The binder covers a surface of the dinitrogenase iron-molybdenum cofactor biosynthesis domain-containing protein from Archaeoglobus fulgidus that is built largely from loops, with contributions from strands and a helix. Leucine, alanine, proline and histidine side chains lie there among charged and polar neighbors. The binder is a 92-residue minibinder that meets this surface with helices 1 and 4.

Target sequence: MRVAMPILDQKDGLRVAPHFGKARRFYILDLESGKSSVVEIPEAEKGRGRMIAEILREKGVSVVVCRNIGEGALERLKEAGIEVRKTDKSNPDDAVEDLRV

Starting binder sequence: SDKDIESMLKQWIKSIEEEIKNNKKATKKQRKVYREILRAVKSILRKFRRKGAKAIKKDLKKLKKYVKKNKKYLNNEEEYVMYAEGILDDAN

In silico complex, binder last:
């Protein structure tokens, strides 16, 4: 199972970004292998939510963990077969741990 | 939605408060900029609660501009811009 989170690169490490659709990068973690990667999202004038959903689907992502997400992006993820889980955590490791419970 | 807007404003306030509390090395200018942003977001939350989402759109655009202008004083400029833009999207 692969989990994706929108991220910001802060001075003290990675943080879960406050908004899914505005994030420029996604952290992808394979829970079985423990391997992780970062995917950058290209600039887009229109259809950013659809573009993100397609990129994540191609990367084999099945779950998105995010703090805030717009209705349009939520629908695009659902159409791509990607489940959305909300978190109040800003630390990516803590956000993933909530998913395991 | 209105619930999402209030939630993001509260999250933003908490983030600024944590930065002020935890950044012991902040210069006098940096502290002033953070406190100004905090005051502005709190004011926007109060206005949102009284007058709704449409009433805060101009204030959010002005605050986003102030945040961008003061990037060199902020550790969190991208985060704060993202809050402002996310709330503006929900206000439409």
């Amino acid at each position: 199972m692969r989990v994706a989170m929108p991220i910001l690169d802060q001075k003290d490490g990675l943080r879960v970004a406050p908004h899914f659709g505005k994030a420029r990068r996604f952290y992808i973690l394979d829970l079985e292998s423990g391997k992780s990667s970062v995917v950058e999202i290209p600039e887009a004038e229109k259809g950013r939510g659809r573009m993100i959903a397609e990129i994540l689907r191609e990367k084999g992502v099945s779950v998105v963990v995010c703090r805030n997400i717009g209705e349009g992006a939520l629908e695009r993820l659902k159409e791509a077969g990607i489940e959305v889980r909300k978190t109040d955590k800003s630390n990516p490791d803590d956000a993933v741990e909530d998913l395991r419970v | 939605s209105d619930k999402d807007i209030e939630s993001m404003l509260k999250q933003w306030i908490k983030s600024i408060e944590e930065e002020i509390k935890n950044n012991k090395k902040a210069t006098k200018k940096q502290r002033k900029v953070y406190r100004e942003i905090l005051r502005a977001v709190k004011s926007i939350l109060r206005k949102f609660r009284r007058k709704g989402a449409k009433a805060i759109k101009k204030d959010l655009k002005k605050l986003k501009k102030y945040v961008k202008k003061n990037k060199k004083y902020l550790n969190n400029e991208e985060e704060y811009v993202m809050y402002a833009e996310g709330i503006l999207d929900d206000a439409n």

Every structure and effect described here comes from computational prediction rather than measurement. Each step makes substitutions in the reference, the best binder so far, and is compared with it.

## Step 1: Met8 to Ala

Binder Met8, in helix 1, rests against target Asn68. Changing it to Ala is predicted to destabilize the complex. Ala only grazes Asn68, so the methionine's reach probably supplies useful packing. The starting design remains the reference.

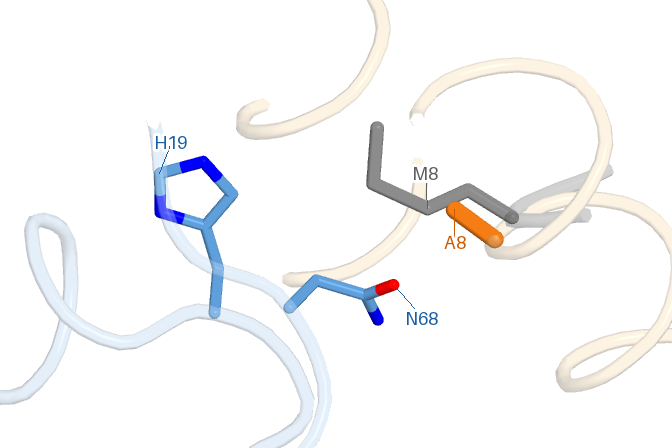
Met8 to Ala near target His19 and Asn68, with the old side chain gray, the new one orange and target residues blue. Dashes in these pictures mark polar contacts in a single prediction; the description keeps to bonds found in a majority of the models.

## Step 2: Glu79 to His

Binder Glu79, in helix 4, lies against target Leu8 and Pro18 and hydrogen-bonds to Gln10. With His here, the modelled interaction gets weaker. The ring contacts target Leu8, Arg15 and Pro18, but the Gln10 bond disappears, as does one between binder Tyr83 and target Arg67. Packing apparently cannot replace these polar contacts, and His is dropped.

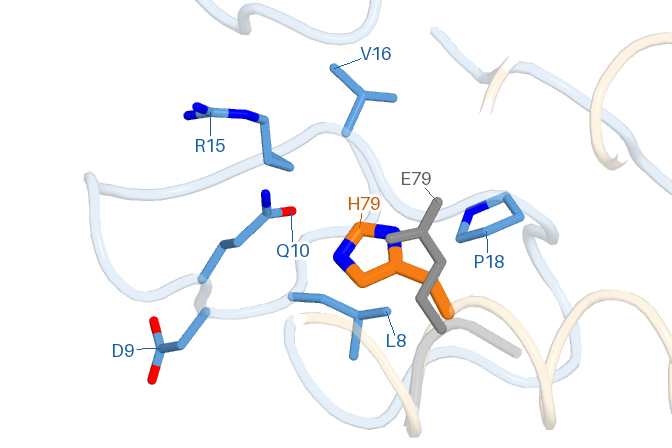
Glu79 to His, with target Leu8, Gln10, Arg15 and Pro18.

## Step 3: Glu79 to Trp

The same glutamate, which contacts target Leu8, Gln10 and Pro18, becomes Trp. This is computed to be unfavorable, and Glu stays. The model cannot place Trp reliably, though a bulky, uncharged ring plausibly suits this partly polar site poorly.

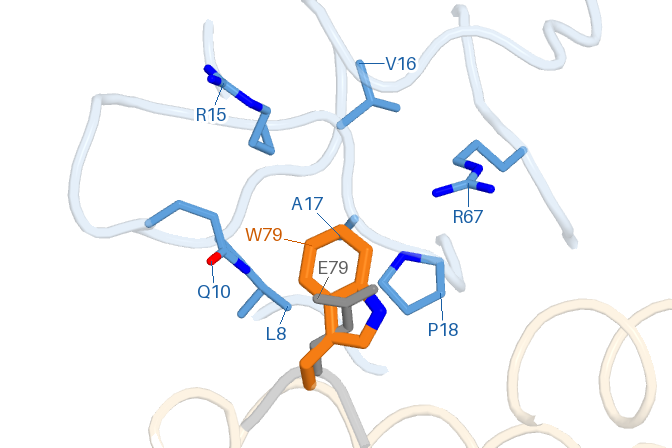
Glu79 to Trp, with target Leu8, Gln10, Pro18 and Arg67.

## Step 4: Glu78 to Asp and Glu79 to Gln

These neighboring binder glutamates both touch target Leu8, and Glu79 also meets Pro18 and Gln10. Shortening the first to Asp and neutralizing the second to Gln is predicted to destabilize the complex. Both new positions are uncertain, so contacts offer no explanation. Neither substitution is kept.

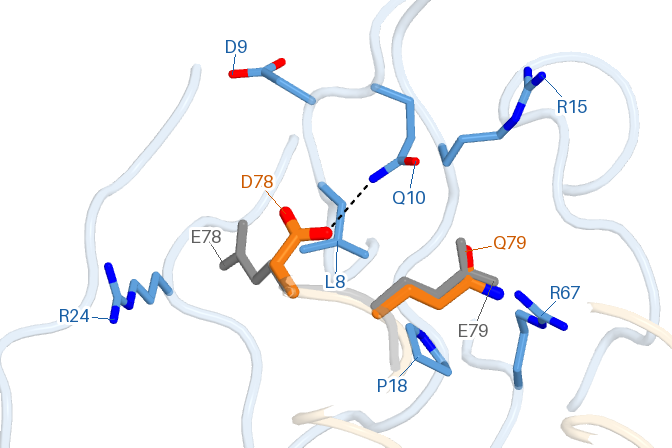
Glu78 to Asp and Glu79 to Gln, with target Leu8, Gln10, Arg15 and Pro18.

## Step 5: Asn75 to Val and Glu79 to Asp

Binder Asn75, in a loop, brushes target Gln10, while Glu79 bonds to Gln10 and lies against Leu8 and Pro18. With Val and Asp, respectively, the modelled interaction weakens, and both are discarded. Val remains marginal. Asp keeps target Leu8 and forms a salt bridge with Arg15 but loses Pro18 and Gln10. Its shorter reach may be responsible, although the substitutions are not separated here.

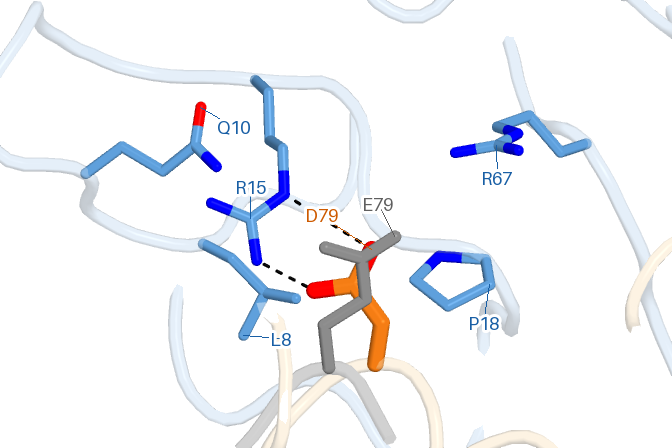
Glu79 to Asp, with target Leu8, Gln10, Arg15 and Pro18.

## Step 6: Gln11 to Tyr

Binder Gln11, in helix 1, hydrogen-bonds to target Asn68. Substituting Tyr is computed to be strongly unfavorable, so Gln is retained. The ring has no dependable modelled position, but the loss of an amide suited to pairing with asparagine is a possible cause.

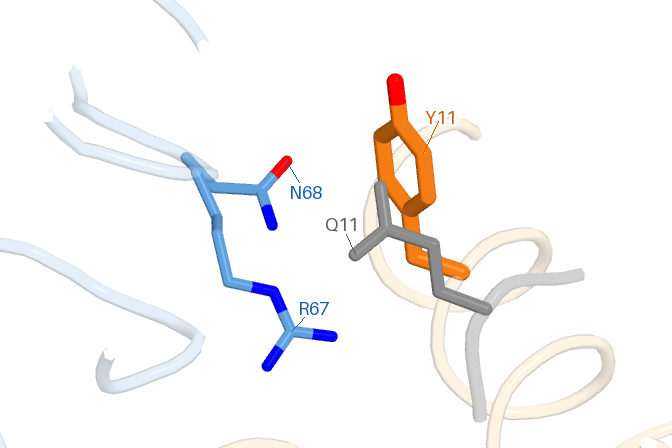
Gln11 to Tyr, with target Arg67 and Asn68.

## Step 7: Gly86 to Ala

Binder Gly86, in helix 4, has only glancing contact with target His19 and Lys22. Ala at this position is predicted to stabilize the complex. Its methyl group settles against His19, probably filling a small gap, and alanine also favors a helix more than glycine does. This design becomes the reference.

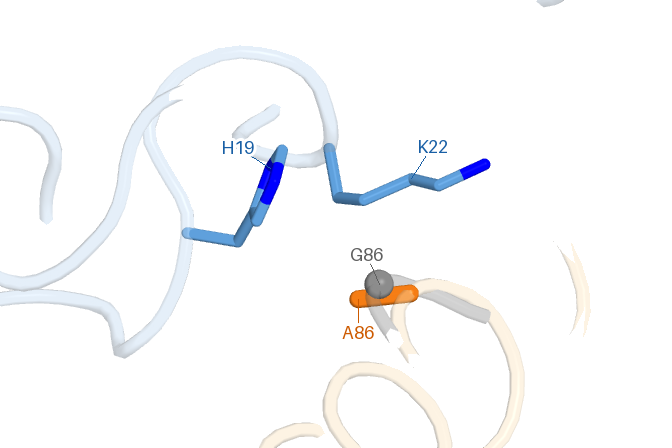
Gly86 to Ala, with target His19 and Lys22.

## Step 8: Lys3 to Glu and Met82 to Glu

Binder Lys3, in helix 1, has no persistent target contact, whereas Met82, in helix 4, nestles among target Leu8, Ala17, Pro18, His19 and Lys22. When both become Glu, the modelled interaction gets weaker, and the pair is dropped. Glu3 is likewise unengaged, and Glu82 retains only Pro18 and Lys22. Placing charge on a largely nonpolar patch is the likelier cost, despite a new salt bridge from binder Glu78 to target Arg25.

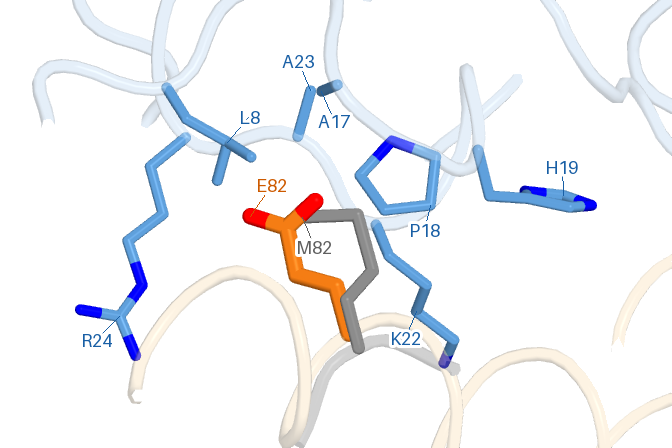
Met82 to Glu, with target Leu8, Ala17, Pro18, His19 and Lys22.

## Step 9: Asn75 to Glu and Ala86 to Leu

Binder Asn75 skims target Gln10 and Lys11, and Ala86 sits against His19. Replacing them with Glu and Leu, respectively, is predicted to destabilize the complex greatly. Neither side chain is placed with confidence. Leu may be too large beside target His19, but Glu could also contribute. The reference stands.

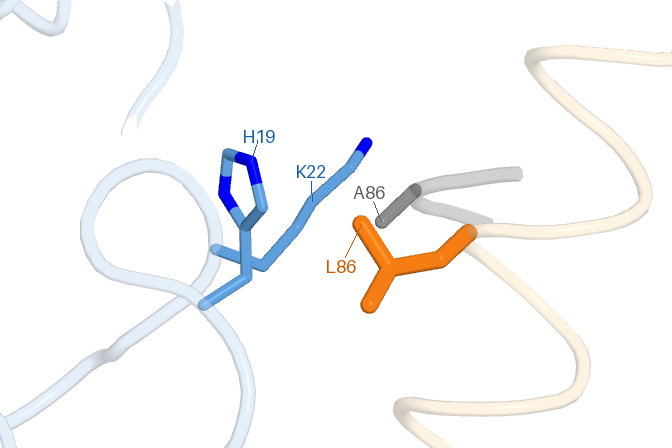
Ala86 to Leu, with target His19 and Lys22.

## Step 10: Gln11 to Met

Binder Gln11, the hydrogen-bond partner of target Asn68, becomes the similarly sized but nonpolar Met. The modelled interaction gets much weaker. Met leans on target Arg67 and makes no bond to Asn68. Together with the Tyr result, this suggests that the amide matters, and Gln stays.

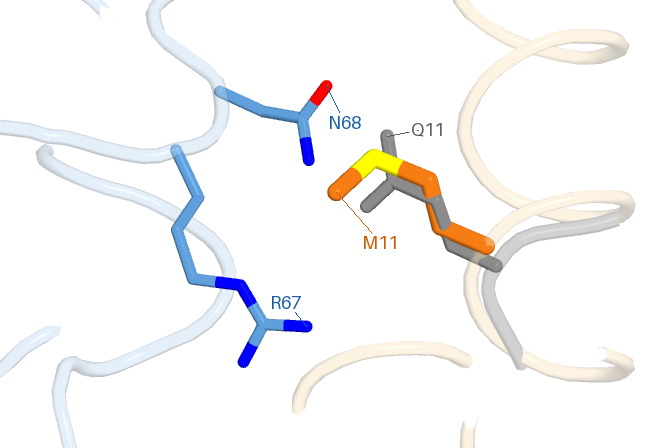
Gln11 to Met, with target Arg67 and Asn68.

## Step 11: Glu78 to Arg and Glu79 to Asp

In the reference, both binder glutamates contact target Leu8, and Glu79 also touches Pro18. Arg at 78 with Asp at 79 is computed to be highly unfavorable and is not kept. The new contacts cannot be trusted; a positive charge near the target's arginines and a shortened acid are both possible causes.

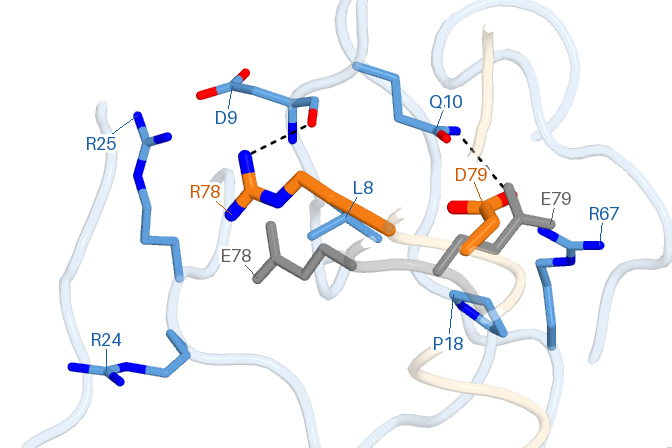
Glu78 to Arg and Glu79 to Asp, with target Leu8, Pro18, Arg24 and Arg25.

## Step 12: Asp4 to Gln

Binder Asp4, in helix 1, makes no lasting contact with the target. With Gln, the predicted stability of the complex is essentially unchanged. Gln hydrogen-bonds to the backbone of target Ile69, but a peripheral bond may gain little over bonding to water. Asp is retained.

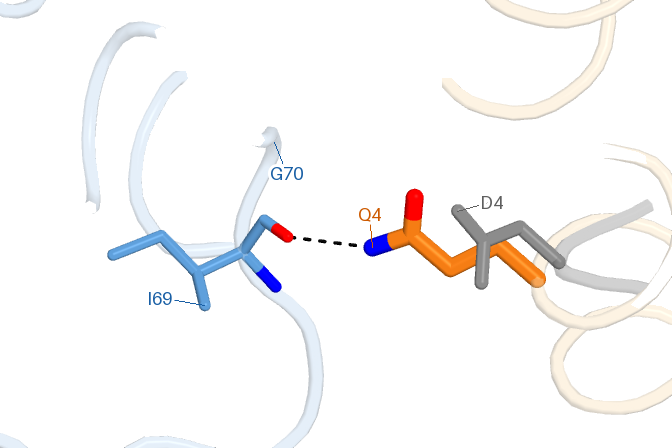
Asp4 to Gln, with target Ile69 and Gly70.

## Step 13: Ala86 to Ile and Asp89 to Ala

In helix 4, binder Ala86 touches target His19, and Asp89 forms a salt bridge with Lys22. Changing them to Ile and Ala, respectively, is predicted to destabilize the complex severely. Ile contacts His19 and Lys22, but the bridge is gone and binder Met82 loses His19. Crowding and lost charge pairing may both outweigh a new bridge from binder Glu78 to target Arg25. Both substitutions are discarded.

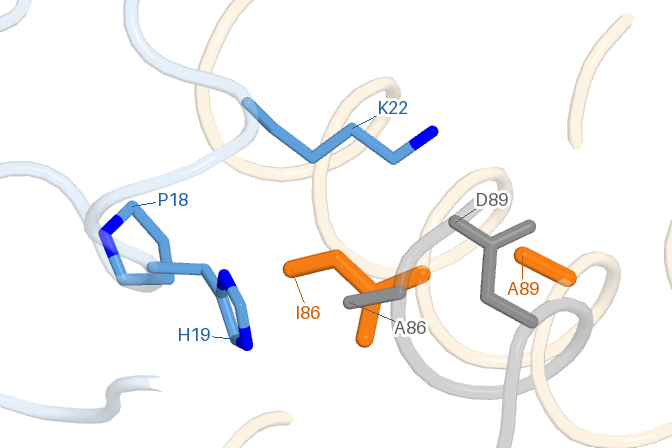
Ala86 to Ile and Asp89 to Ala, with target Pro18, His19 and Lys22.

## Step 14: Tyr83 to Phe

Binder Tyr83, in helix 4, lies against target Pro18. When it becomes Phe, the modelled interaction gets stronger. The ring keeps Pro18, while binder Glu79 gains a salt bridge with target Arg15 and binder Ala86 reaches target Lys22. Removing the hydroxyl may let the helix seat better. This design is the new reference.

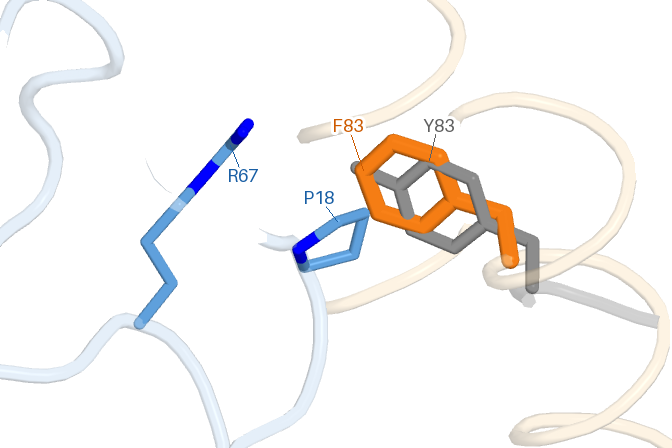
Tyr83 to Phe, with target Pro18 and Arg67.

## Step 15: Phe83 to Leu and Asp89 to Ser

Binder Phe83 contacts target Pro18, and Asp89 pairs with Lys22. The combination of Leu at 83 and Ser at 89 is computed to be unfavorable, leaving the reference unchanged. Leu still meets Pro18, but Ser scarcely reaches Lys22, and binder Glu79 loses its bridge to target Arg15. The missing ring, the missing charge or both could be responsible.

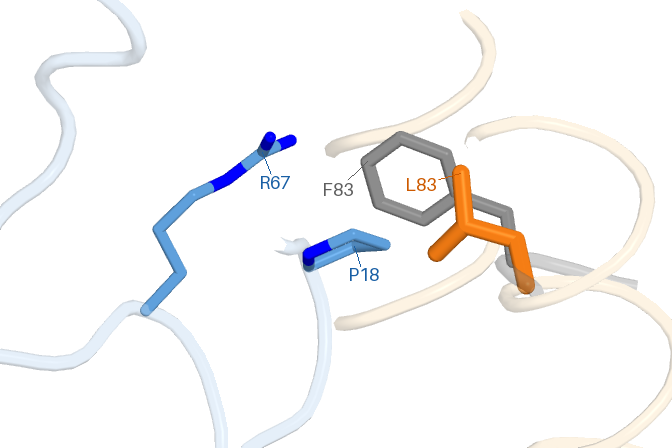
Phe83 to Leu, with target Pro18 and Arg67.

## Step 16: Met82 to Asn

Binder Met82 spans target Leu8, Ala17, Pro18, His19 and Lys22. With Asn in its place, the modelled interaction becomes far weaker. Asn touches Pro18 and bonds to the His19 backbone but abandons the rest, and binder Asp89 packs against target Lys22 as binder Ala86 loses it. A short polar group apparently cannot replace broad nonpolar packing, so Met stays.

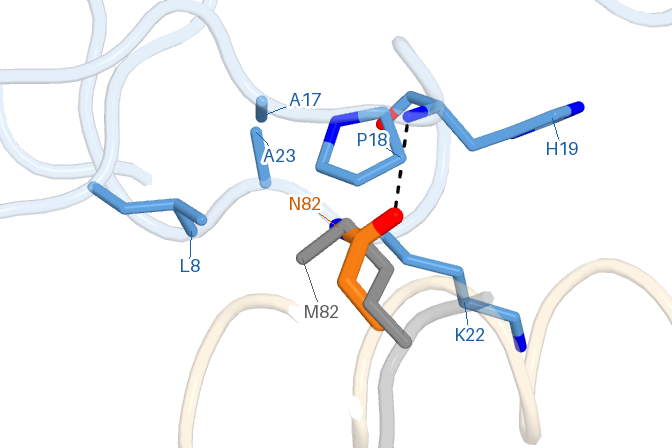
Met82 to Asn, with target Leu8, Ala17, Pro18, His19 and Lys22.

## Step 17: Glu79 to Asp

Binder Glu79 now contacts target Leu8 and Pro18, hydrogen-bonds to Gln10, and forms salt bridges with Arg15 and Arg67. Asp alone is predicted to destabilize the complex markedly and is dropped. It keeps only Pro18 and Arg67, while binder Glu85 and Ala86 lose target Lys22. Since the charge is preserved, side-chain length probably matters.

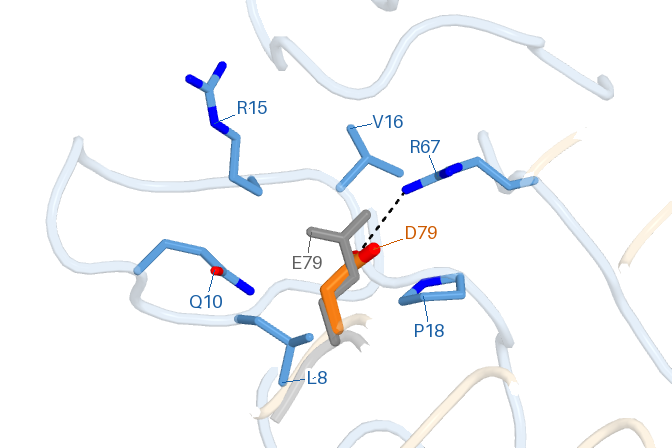
Glu79 to Asp, with target Leu8, Gln10, Arg15, Pro18 and Arg67.

## Step 18: Ile16 to Val and Asn75 to Met

Binder Ile16, in helix 1, has no consistent target contact, and loop residue Asn75 rests on target Lys11. Val at 16 with Met at 75 is computed to be favorable, and both are carried forward. Val stays unengaged, while Met lies against target Lys11 and Asp12 and makes a backbone-to-backbone hydrogen bond with Lys11. Binder Glu19 gains a salt bridge to target Arg15, and binder Asn76 meets target Gln10 and Arg15, though binder Glu79 loses target Leu8. Closer docking of the loop is a plausible reason, but neither substitution is tested alone.

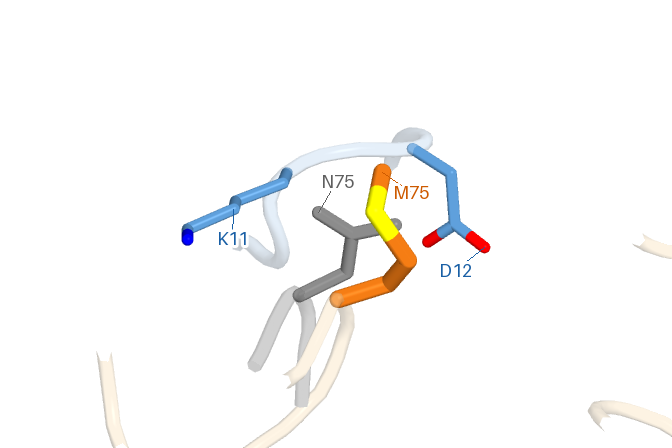
Asn75 to Met, with target Lys11 and Asp12.

## The final design

The best design carries Ile16 to Val, Asn75 to Met, Tyr83 to Phe and Gly86 to Ala. Its modelled interaction is much stronger than that of the starting design, and its interface is predicted with confidence.

Final binder sequence: SDKDIESMLKQWIKSVEEEIKNNKKATKKQRKVYREILRAVKSILRKFRRKGAKAIKKDLKKLKKYVKKNKKYLMNEEEYVMFAEAILDDAN

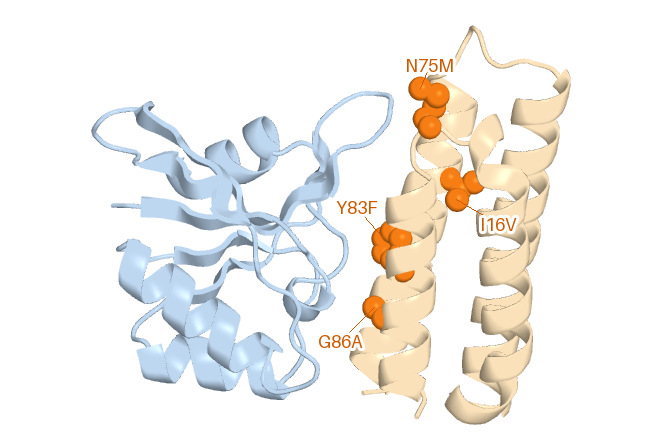
The final complex, with the target pale blue, the binder pale orange and side chains that differ from the start as orange spheres.

## What the predictions favor

Binder helix 4 carries most of the interface. The predictions favor a long nonpolar Met82 across the target patch from Leu8 to Lys22, Phe83 against target Pro18, and a small Ala86 beside target His19. Around this core they favor a full-length Glu79 reaching target Gln10, Arg15 and Arg67. In helix 1, Met8 and the Gln11 amide are preferred against target Asn68.

Support for binder Glu78 by target Leu8 and Gln10, Asp89 paired with target Lys22, and Met75 along target Lys11 and Asp12 is less direct, because these positions change only in combinations.

The predictions argue against polar residues at binder position 82, shortening or replacing the acid at 79, removing the amide at 11, truncating Met8 and, more tentatively, bulky side chains at 86. An added hydrogen bond or salt bridge does not by itself ensure a stronger predicted interaction, particularly when it comes at the cost of central packing.